The target was methylated-DNA--protein-cysteine methyltransferase, from Bacteria candidate phyla.

Target sequence: MNKKSFKDKVLEIVANIPKGSTMTYKEVAIAAKSPRAFRAVGTIMAHNFNPKIPCHRVIKSSGQIGNYNRGGERKKQAILKQEKAI

Starting antibody Fv, numbered sequentially along each chain: VH: EVQLVQSGAEVKKPGSSVKVSCKASGGIFGFNFYSWVRQAPGQGLEWMGGIFLLVDVTNYAQKFQGRVTITADESTSTAYMELSSLRSEDTAVYYCARLPWPYNSTAIWGQGTLVTVSS VL: NFMLTQPHSVSESPGKTVTISCTRSSGSIGSDYVYWYQQRPGSAPTTVIYRNDVRASGVPDRFSGSIDSSSNSASLTISGLKTEDEADYYCQSSQFYLFLYVFGGGTKLTVL

A model of the two together, with the target as the first chain:
Amino acid sequence: MNKKSFKDKVLEIVANIPKGSTMTYKEVAIAAKSPRAFRAVGTIMAHNFNPKIPCHRVIKSSGQIGNYNRGGERKKQAILKQEKAI
Amino acid sequence: EVQLVQSGAEVKKPGSSVKVSCKASGGIFGFNFYSWVRQAPGQGLEWMGGIFLLVDVTNYAQKFQGRVTITADESTSTAYMELSSLRSEDTAVYYCARLPWPYNSTAIWGQGTLVTVSS
Amino acid sequence: NFMLTQPHSVSESPGKTVTISCTRSSGSIGSDYVYWYQQRPGSAPTTVIYRNDVRASGVPDRFSGSIDSSSNSASLTISGLKTEDEADYYCQSSQFYLFLYVFGGGTKLTVL
């Protein structure tokens, strides 16, 4: 029986967010079948430095951009605008 | 841009089964929640169930539990709905749709497939 | 687990305003987003409003959506009615955490 860790599920979900789309931390947690674990999603995103995982496409439920470990909120916002996701 | 193209109309006898296909193009196939929604003549839209490969979810409306089977083939980007033990009241247009999930997505609808169940 | 109830039909004259209600039977209307679809005869539905009050691309600004917690309902409002607005309209909501969806019964809009 194959079991993916929560971290692996989160990274796979985020890897599949297309350019021009976003998900909230809460939505990623729901998709990973741990709907209350959205803070853990945030921690996983903060510690992920693999540039092939589009962490910038994960935002807050309020619609606020949120922090970004590769240049902060301003850079995250700029990337999302360039992708036409916001 | 996701587009959904469904298989053609079918005529079936009571007691038989029908399997309708829905081929998706555009986007990442597993990232979308593909639903089946039917509409009997002169009636409203009725959600039957759906499949979301990335999340490993296949869900059915309680009314159809036991008679409907929804599957998907990622290699062909095609979702399927099979309805068994057909009755005359199953005569309807069957739509495949990507219904909103995540919250930012909008619905995308296939063209519909008419299934007629007659003796 | 819940139903969405719409009036069977509404009618109004060109240029006037119509409101189509969508009432949730149990749980709060605010628990999940409401979506509105337009369907013309022989055609698949198309999205008019998503996430309660956001117009879909290409939808005129005379279409609007709203939520009313006190009546536990959503509404689609169409101002400046045109004959081309004559169609069936459906609301839709969900149990988002459970990946379950619910449609309202539909409302036939006649523009006379």

All structures and binding effects here were computed, and it would take experiments to confirm them.

Round 1 tried VL F96L in CDR-L3, where the phenylalanine lay against the target's E27 and I30. In predicted binding, the starting design had a large advantage and remained the working design. The variant could not be placed on the target with confidence, so it is only a guess that leucine was a poor substitute for the broad, flat ring.

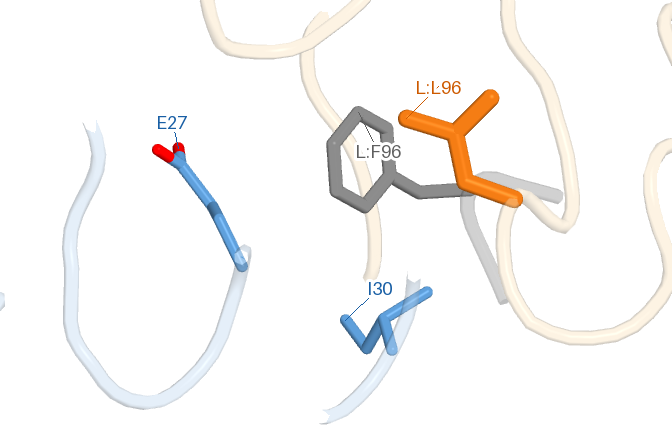
VL F96L beside target E27 and I30, with the old side chain in gray, the new one in orange and target residues in blue. Dashes in these pictures mark polar contacts in a single prediction; the text goes by what most predictions agree on, which may be fewer bonds.

Round 2 made VH P102S in CDR-H3, replacing a proline that touched target M23 and E27. Introducing it decreased the predicted affinity. No reliable model of the complex emerged, but proline both stiffens a loop and offers a nonpolar surface, and either may have been missed.

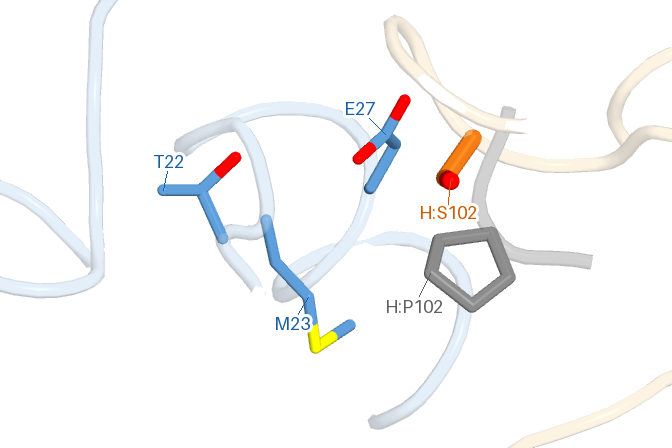
VH P102S with target T22, M23 and E27.

Round 3 changed the next two residues with VH Y103S+N104S. The tyrosine had rested on target E27 and made a backbone hydrogen bond to it, while the asparagine hydrogen-bonded to target T22. Predicted binding surpassed that of the working design, and both mutations were carried forward.

VH S103 kept the backbone bond to E27 and added another through its hydroxyl, and VH S104 bonded to the backbone of T22. Short polar side chains seemed to suit this polar patch, though neither mutation could be credited alone.

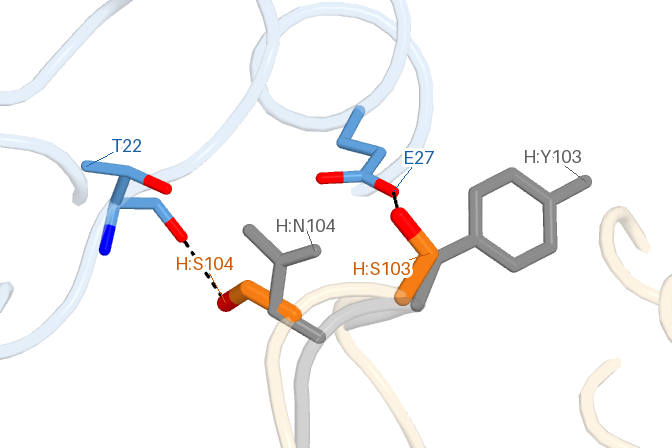
VH Y103S+N104S with target T22 and E27.

Round 4 tried VL F96D+F99Y. Both phenylalanines touched target I30, and VL F96 also met target E27. For this variant, the computed affinity declined. The aspartate put a negative charge near E27, the tyrosine only grazed target I30 and A31, and VH I28 and D56 lost contacts with target N16 and K33, respectively. Charge repulsion was a plausible contributor, as was poorer packing.

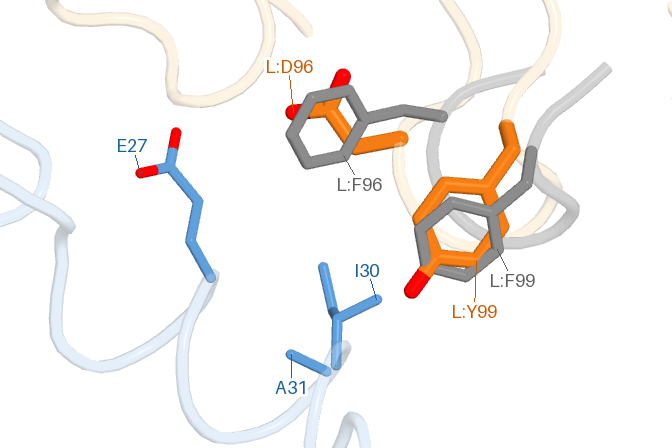
VL F96D+F99Y with target E27, I30 and A31.

Round 5 tested VH I28S+W101F. The CDR-H1 isoleucine sat against target N16 and P18, and the CDR-H3 tryptophan spanned target M23, E27, I30 and A31. This variant was one to drop, with weaker predicted binding. The serine just brushed P18, and the phenylalanine reached only M23 and E27. A new contact between VH V55 and target I13 apparently could not make up for two smaller side chains.

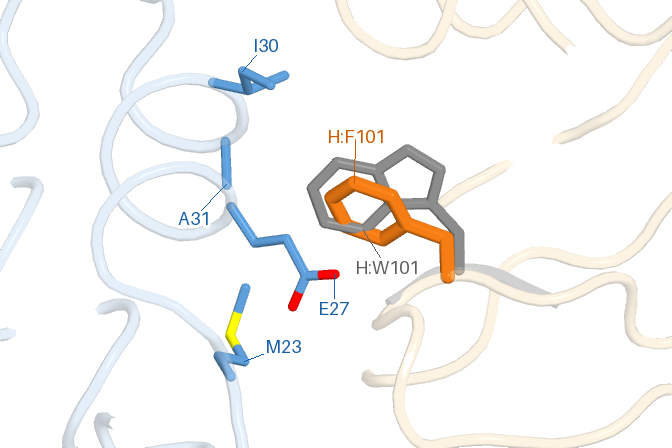
VH W101F with target M23, E27, I30 and A31.

Round 6 made VH S104L, replacing the serine that bonded to the backbone of target T22. Honestly, the mutant looked like a step backward in the predictions. Leucine leaned on T22, but its side chain cannot form hydrogen bonds, which suggested that a polar link was worth more here than nonpolar contact.

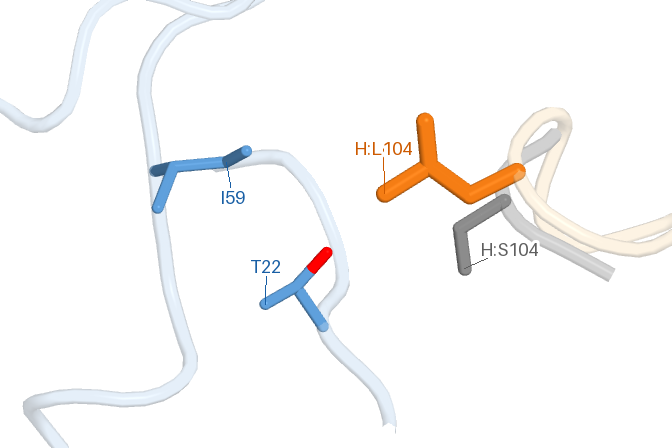
VH S104L with target T22 and I59.

Round 7 tried VH F31V+P102N. The CDR-H1 phenylalanine covered target N16, I17, P18 and M23, and the proline also touched M23. Set against this variant, the working design was far ahead in predicted binding. There was no trustworthy structure to explain why, although losing two nonpolar rings around the same methionine could well have been costly.

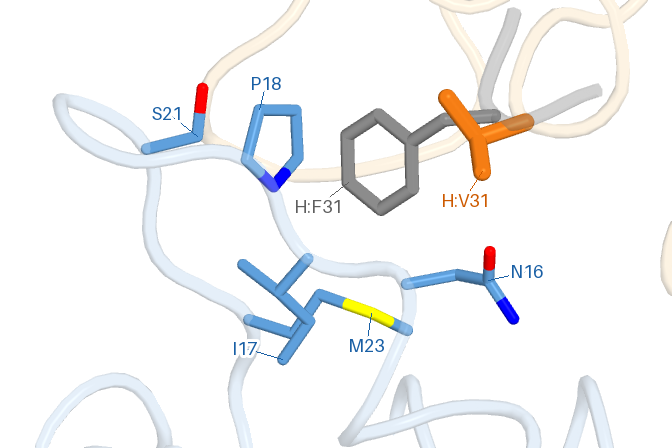
VH F31V with target N16, I17, P18, S21 and M23.

Round 8 tested VH I28S+F31L. Both original residues touched target N16 and P18, and the phenylalanine extended to I17 and M23. Introducing the pair sharply decreased the computed affinity, and the binding geometry was again uncertain. Both mutations may have thinned the packing around P18, but their effects could not be separated.

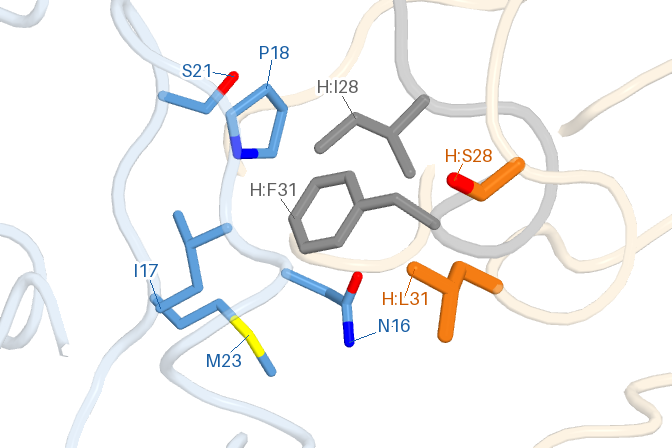
VH I28S+F31L with target N16, I17, P18, S21 and M23.

Round 9 made VH G30R at a CDR-H1 glycine that had no consistent contact with the target. Modelled binding exceeded that of the working design, so the arginine joined the two serines.

It settled against target N16, while VH F31 let go of that residue and VH D56 lost its backbone hydrogen bond to target K33. No salt bridge appeared, so the benefit may have come from a long side chain supplying surface where glycine had none.

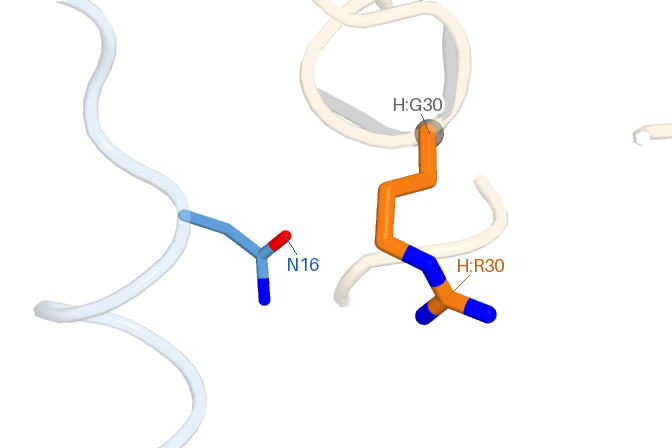
VH G30R with target N16.

Round 10 applied VH P102S to this updated design, in which the proline rested on target M23. The predicted affinity declined steeply. The serine merely skimmed target E27, VH W101 lost target E27 and I30, and VH F31 lost a contact with target S21. Together with round 2, this suggested that the proline helped hold the neighboring tryptophan in position.

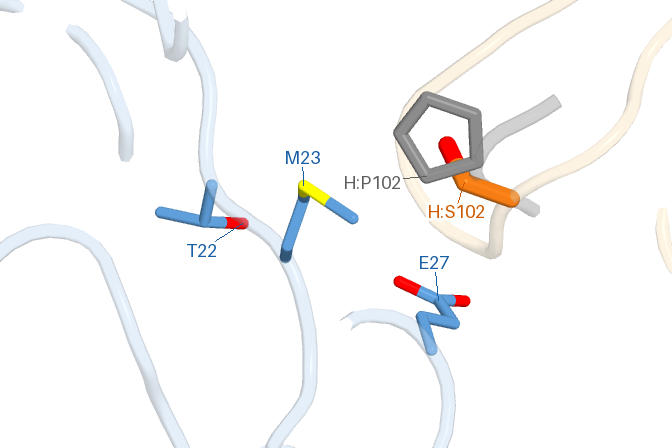
VH P102S with target T22, M23 and E27.

Round 11 combined VH V55L + VL Y97R. The CDR-H2 valine touched target A31 and made a backbone hydrogen bond to target K33. The CDR-L3 tyrosine hydrogen-bonded to target K26 and lay along K26, I30 and P35. The variant was a clear drop, predicted to bind far worse.

Leucine kept A31 but lost the K33 bond, and arginine kept I30 and P35 but lost K26. CDR-H1 also lost more contacts than it gained. A positive charge near K26 or extra bulk near A31 could have been responsible.

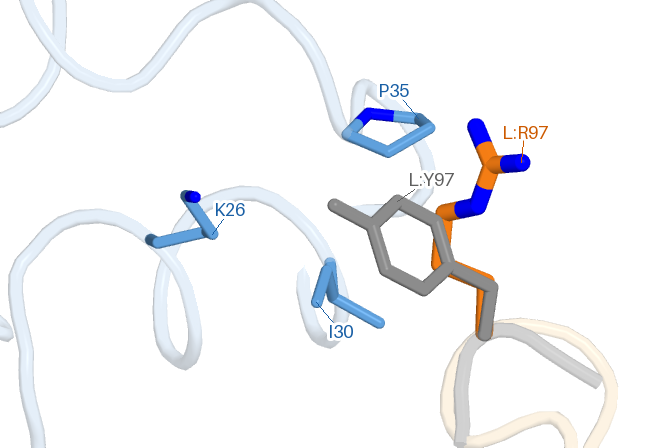
VL Y97R with target K26, I30 and P35.

Round 12 tested VH W101F alone, at the tryptophan covering target M23, E27, I30 and A31. Frankly, the computed binding looked like a long step backward. As in round 5, phenylalanine missed I30 and A31. Target N16 also passed from VH R30 to VH F31, which lost target S21. Tryptophan's double ring was probably needed to stretch from M23 across the target helix.

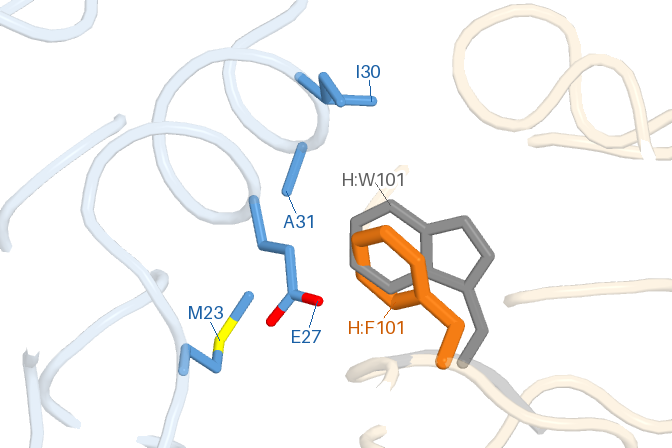
VH W101F with target M23, E27, I30 and A31.

Round 13 made VL Y97H, at the tyrosine that bonded to target K26 and touched K26, I30 and P35. Against the working design, predicted binding was roughly a tie, and the tyrosine stayed. Histidine held only I30, but VH F31 regained target N16 and VH D56 regained its backbone bond to target K33. Either these offset the losses, or the tyrosine's extra contacts were worth little.

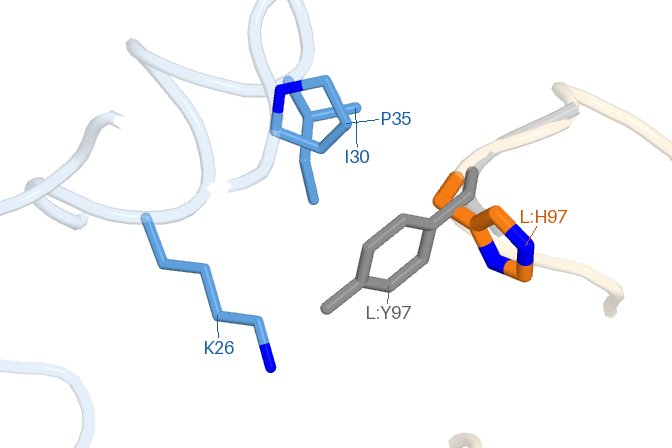
VL Y97H with target K26, I30 and P35.

Round 14 combined VH D56Q + VL Y97E. The CDR-H2 aspartate had only glancing contact with target K33, while the tyrosine engaged target K26, I30 and P35. Introducing the pair left the predicted affinity about unchanged, and neither was kept.

Glutamine made a backbone hydrogen bond to K33, glutamate formed a salt bridge with K26 and touched I30, and VH F31 regained target N16. Lost packing and the cost of pulling water off charged groups may have cancelled those gains.

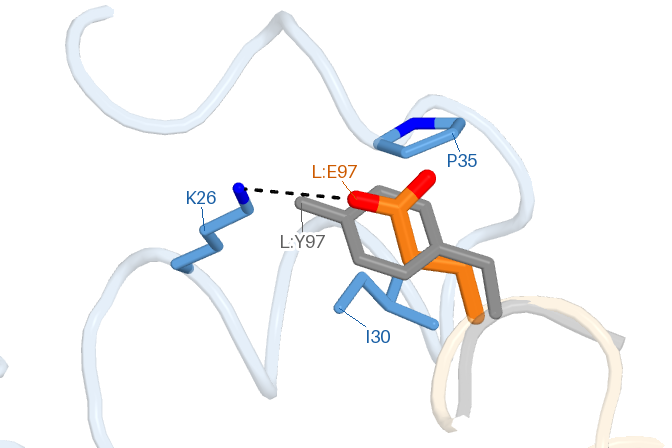
VL Y97E with target K26, I30 and P35.

Round 15 tried VH S103R, at the serine that held target E27 through both backbone and side chain. Predicted binding trailed the working design by a wide margin. Despite its opposite charge, arginine made no salt bridge with E27 and kept only the backbone bond. VH I28, R30 and F31 lost target P18, N16 and I17, respectively. New contacts elsewhere, including a salt bridge from VH D56 to target K33, apparently did not compensate.

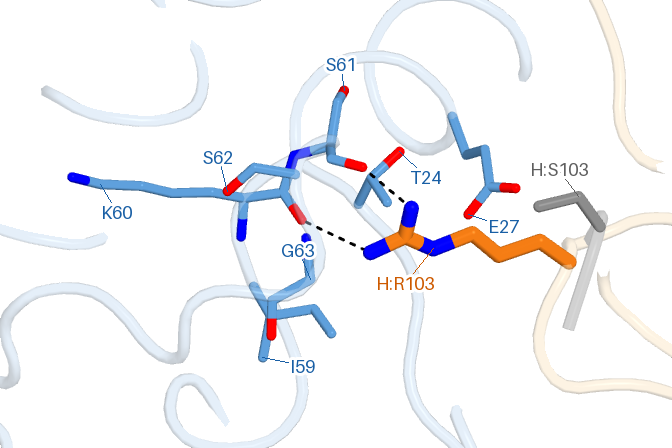
VH S103R with nearby target residues, including T24, E27, I59 and K60.

Round 16 made VH S103K, replacing the same serine with its two bonds to target E27. For this variant, the expected affinity declined. Lysine also kept only the backbone bond, and the same three CDR-H1 contacts disappeared, although VH F31 and L54 picked up others. Both long side chains probably paid for giving up the hydroxyl's bond and shifting the fit.

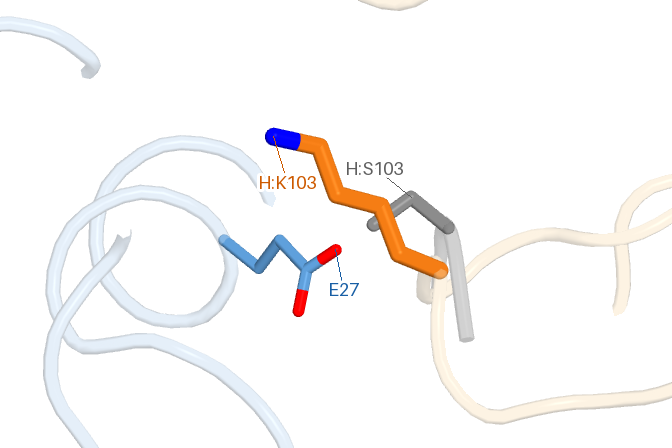
VH S103K with target E27.

The best design overall came from round 9 and carried VH G30R+Y103S+N104S. It was predicted to bind far better than the start, with moderate confidence in the modelled interface.

Final design: VH: EVQLVQSGAEVKKPGSSVKVSCKASGGIFRFNFYSWVRQAPGQGLEWMGGIFLLVDVTNYAQKFQGRVTITADESTSTAYMELSSLRSEDTAVYYCARLPWPSSSTAIWGQGTLVTVSS VL: NFMLTQPHSVSESPGKTVTISCTRSSGSIGSDYVYWYQQRPGSAPTTVIYRNDVRASGVPDRFSGSIDSSSNSASLTISGLKTEDEADYYCQSSQFYLFLYVFGGGTKLTVL

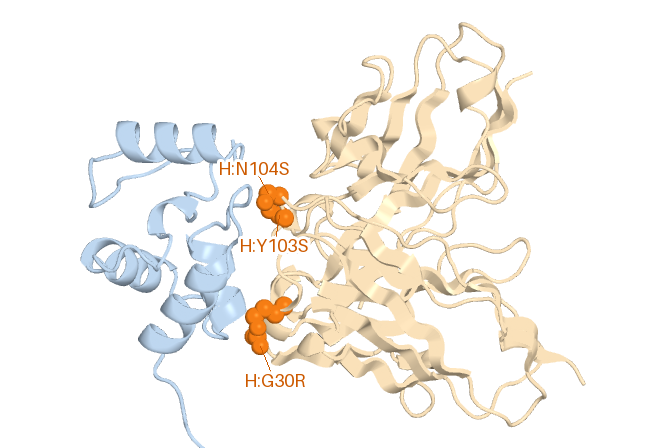
The final complex, with the target in pale blue, the binder in pale orange and side chains that differ from the start as orange spheres.

For this target, the predictions favored broad rings over M23 and the helix bearing E27, I30 and A31. That meant tryptophan at VH 101, proline at VH 102 and phenylalanine at VL 96. Along the target's N16 to P18 stretch they favored arginine at VH 30. Keeping VH I28, F31 and V55 and VL F99 also looked prudent, though these were only ever changed in double mutants.

Near target T22 and E27, the predictions preferred small hydrogen-bonding side chains, with serines at VH 103 and 104. VL 97 was more forgiving, accepting histidine or, alongside VH D56Q, glutamate. The changes to avoid were shrinking the central aromatics, replacing the proline, putting leucine at VH 104 or a long positive residue at VH 103, and probably placing a negative charge beside target E27.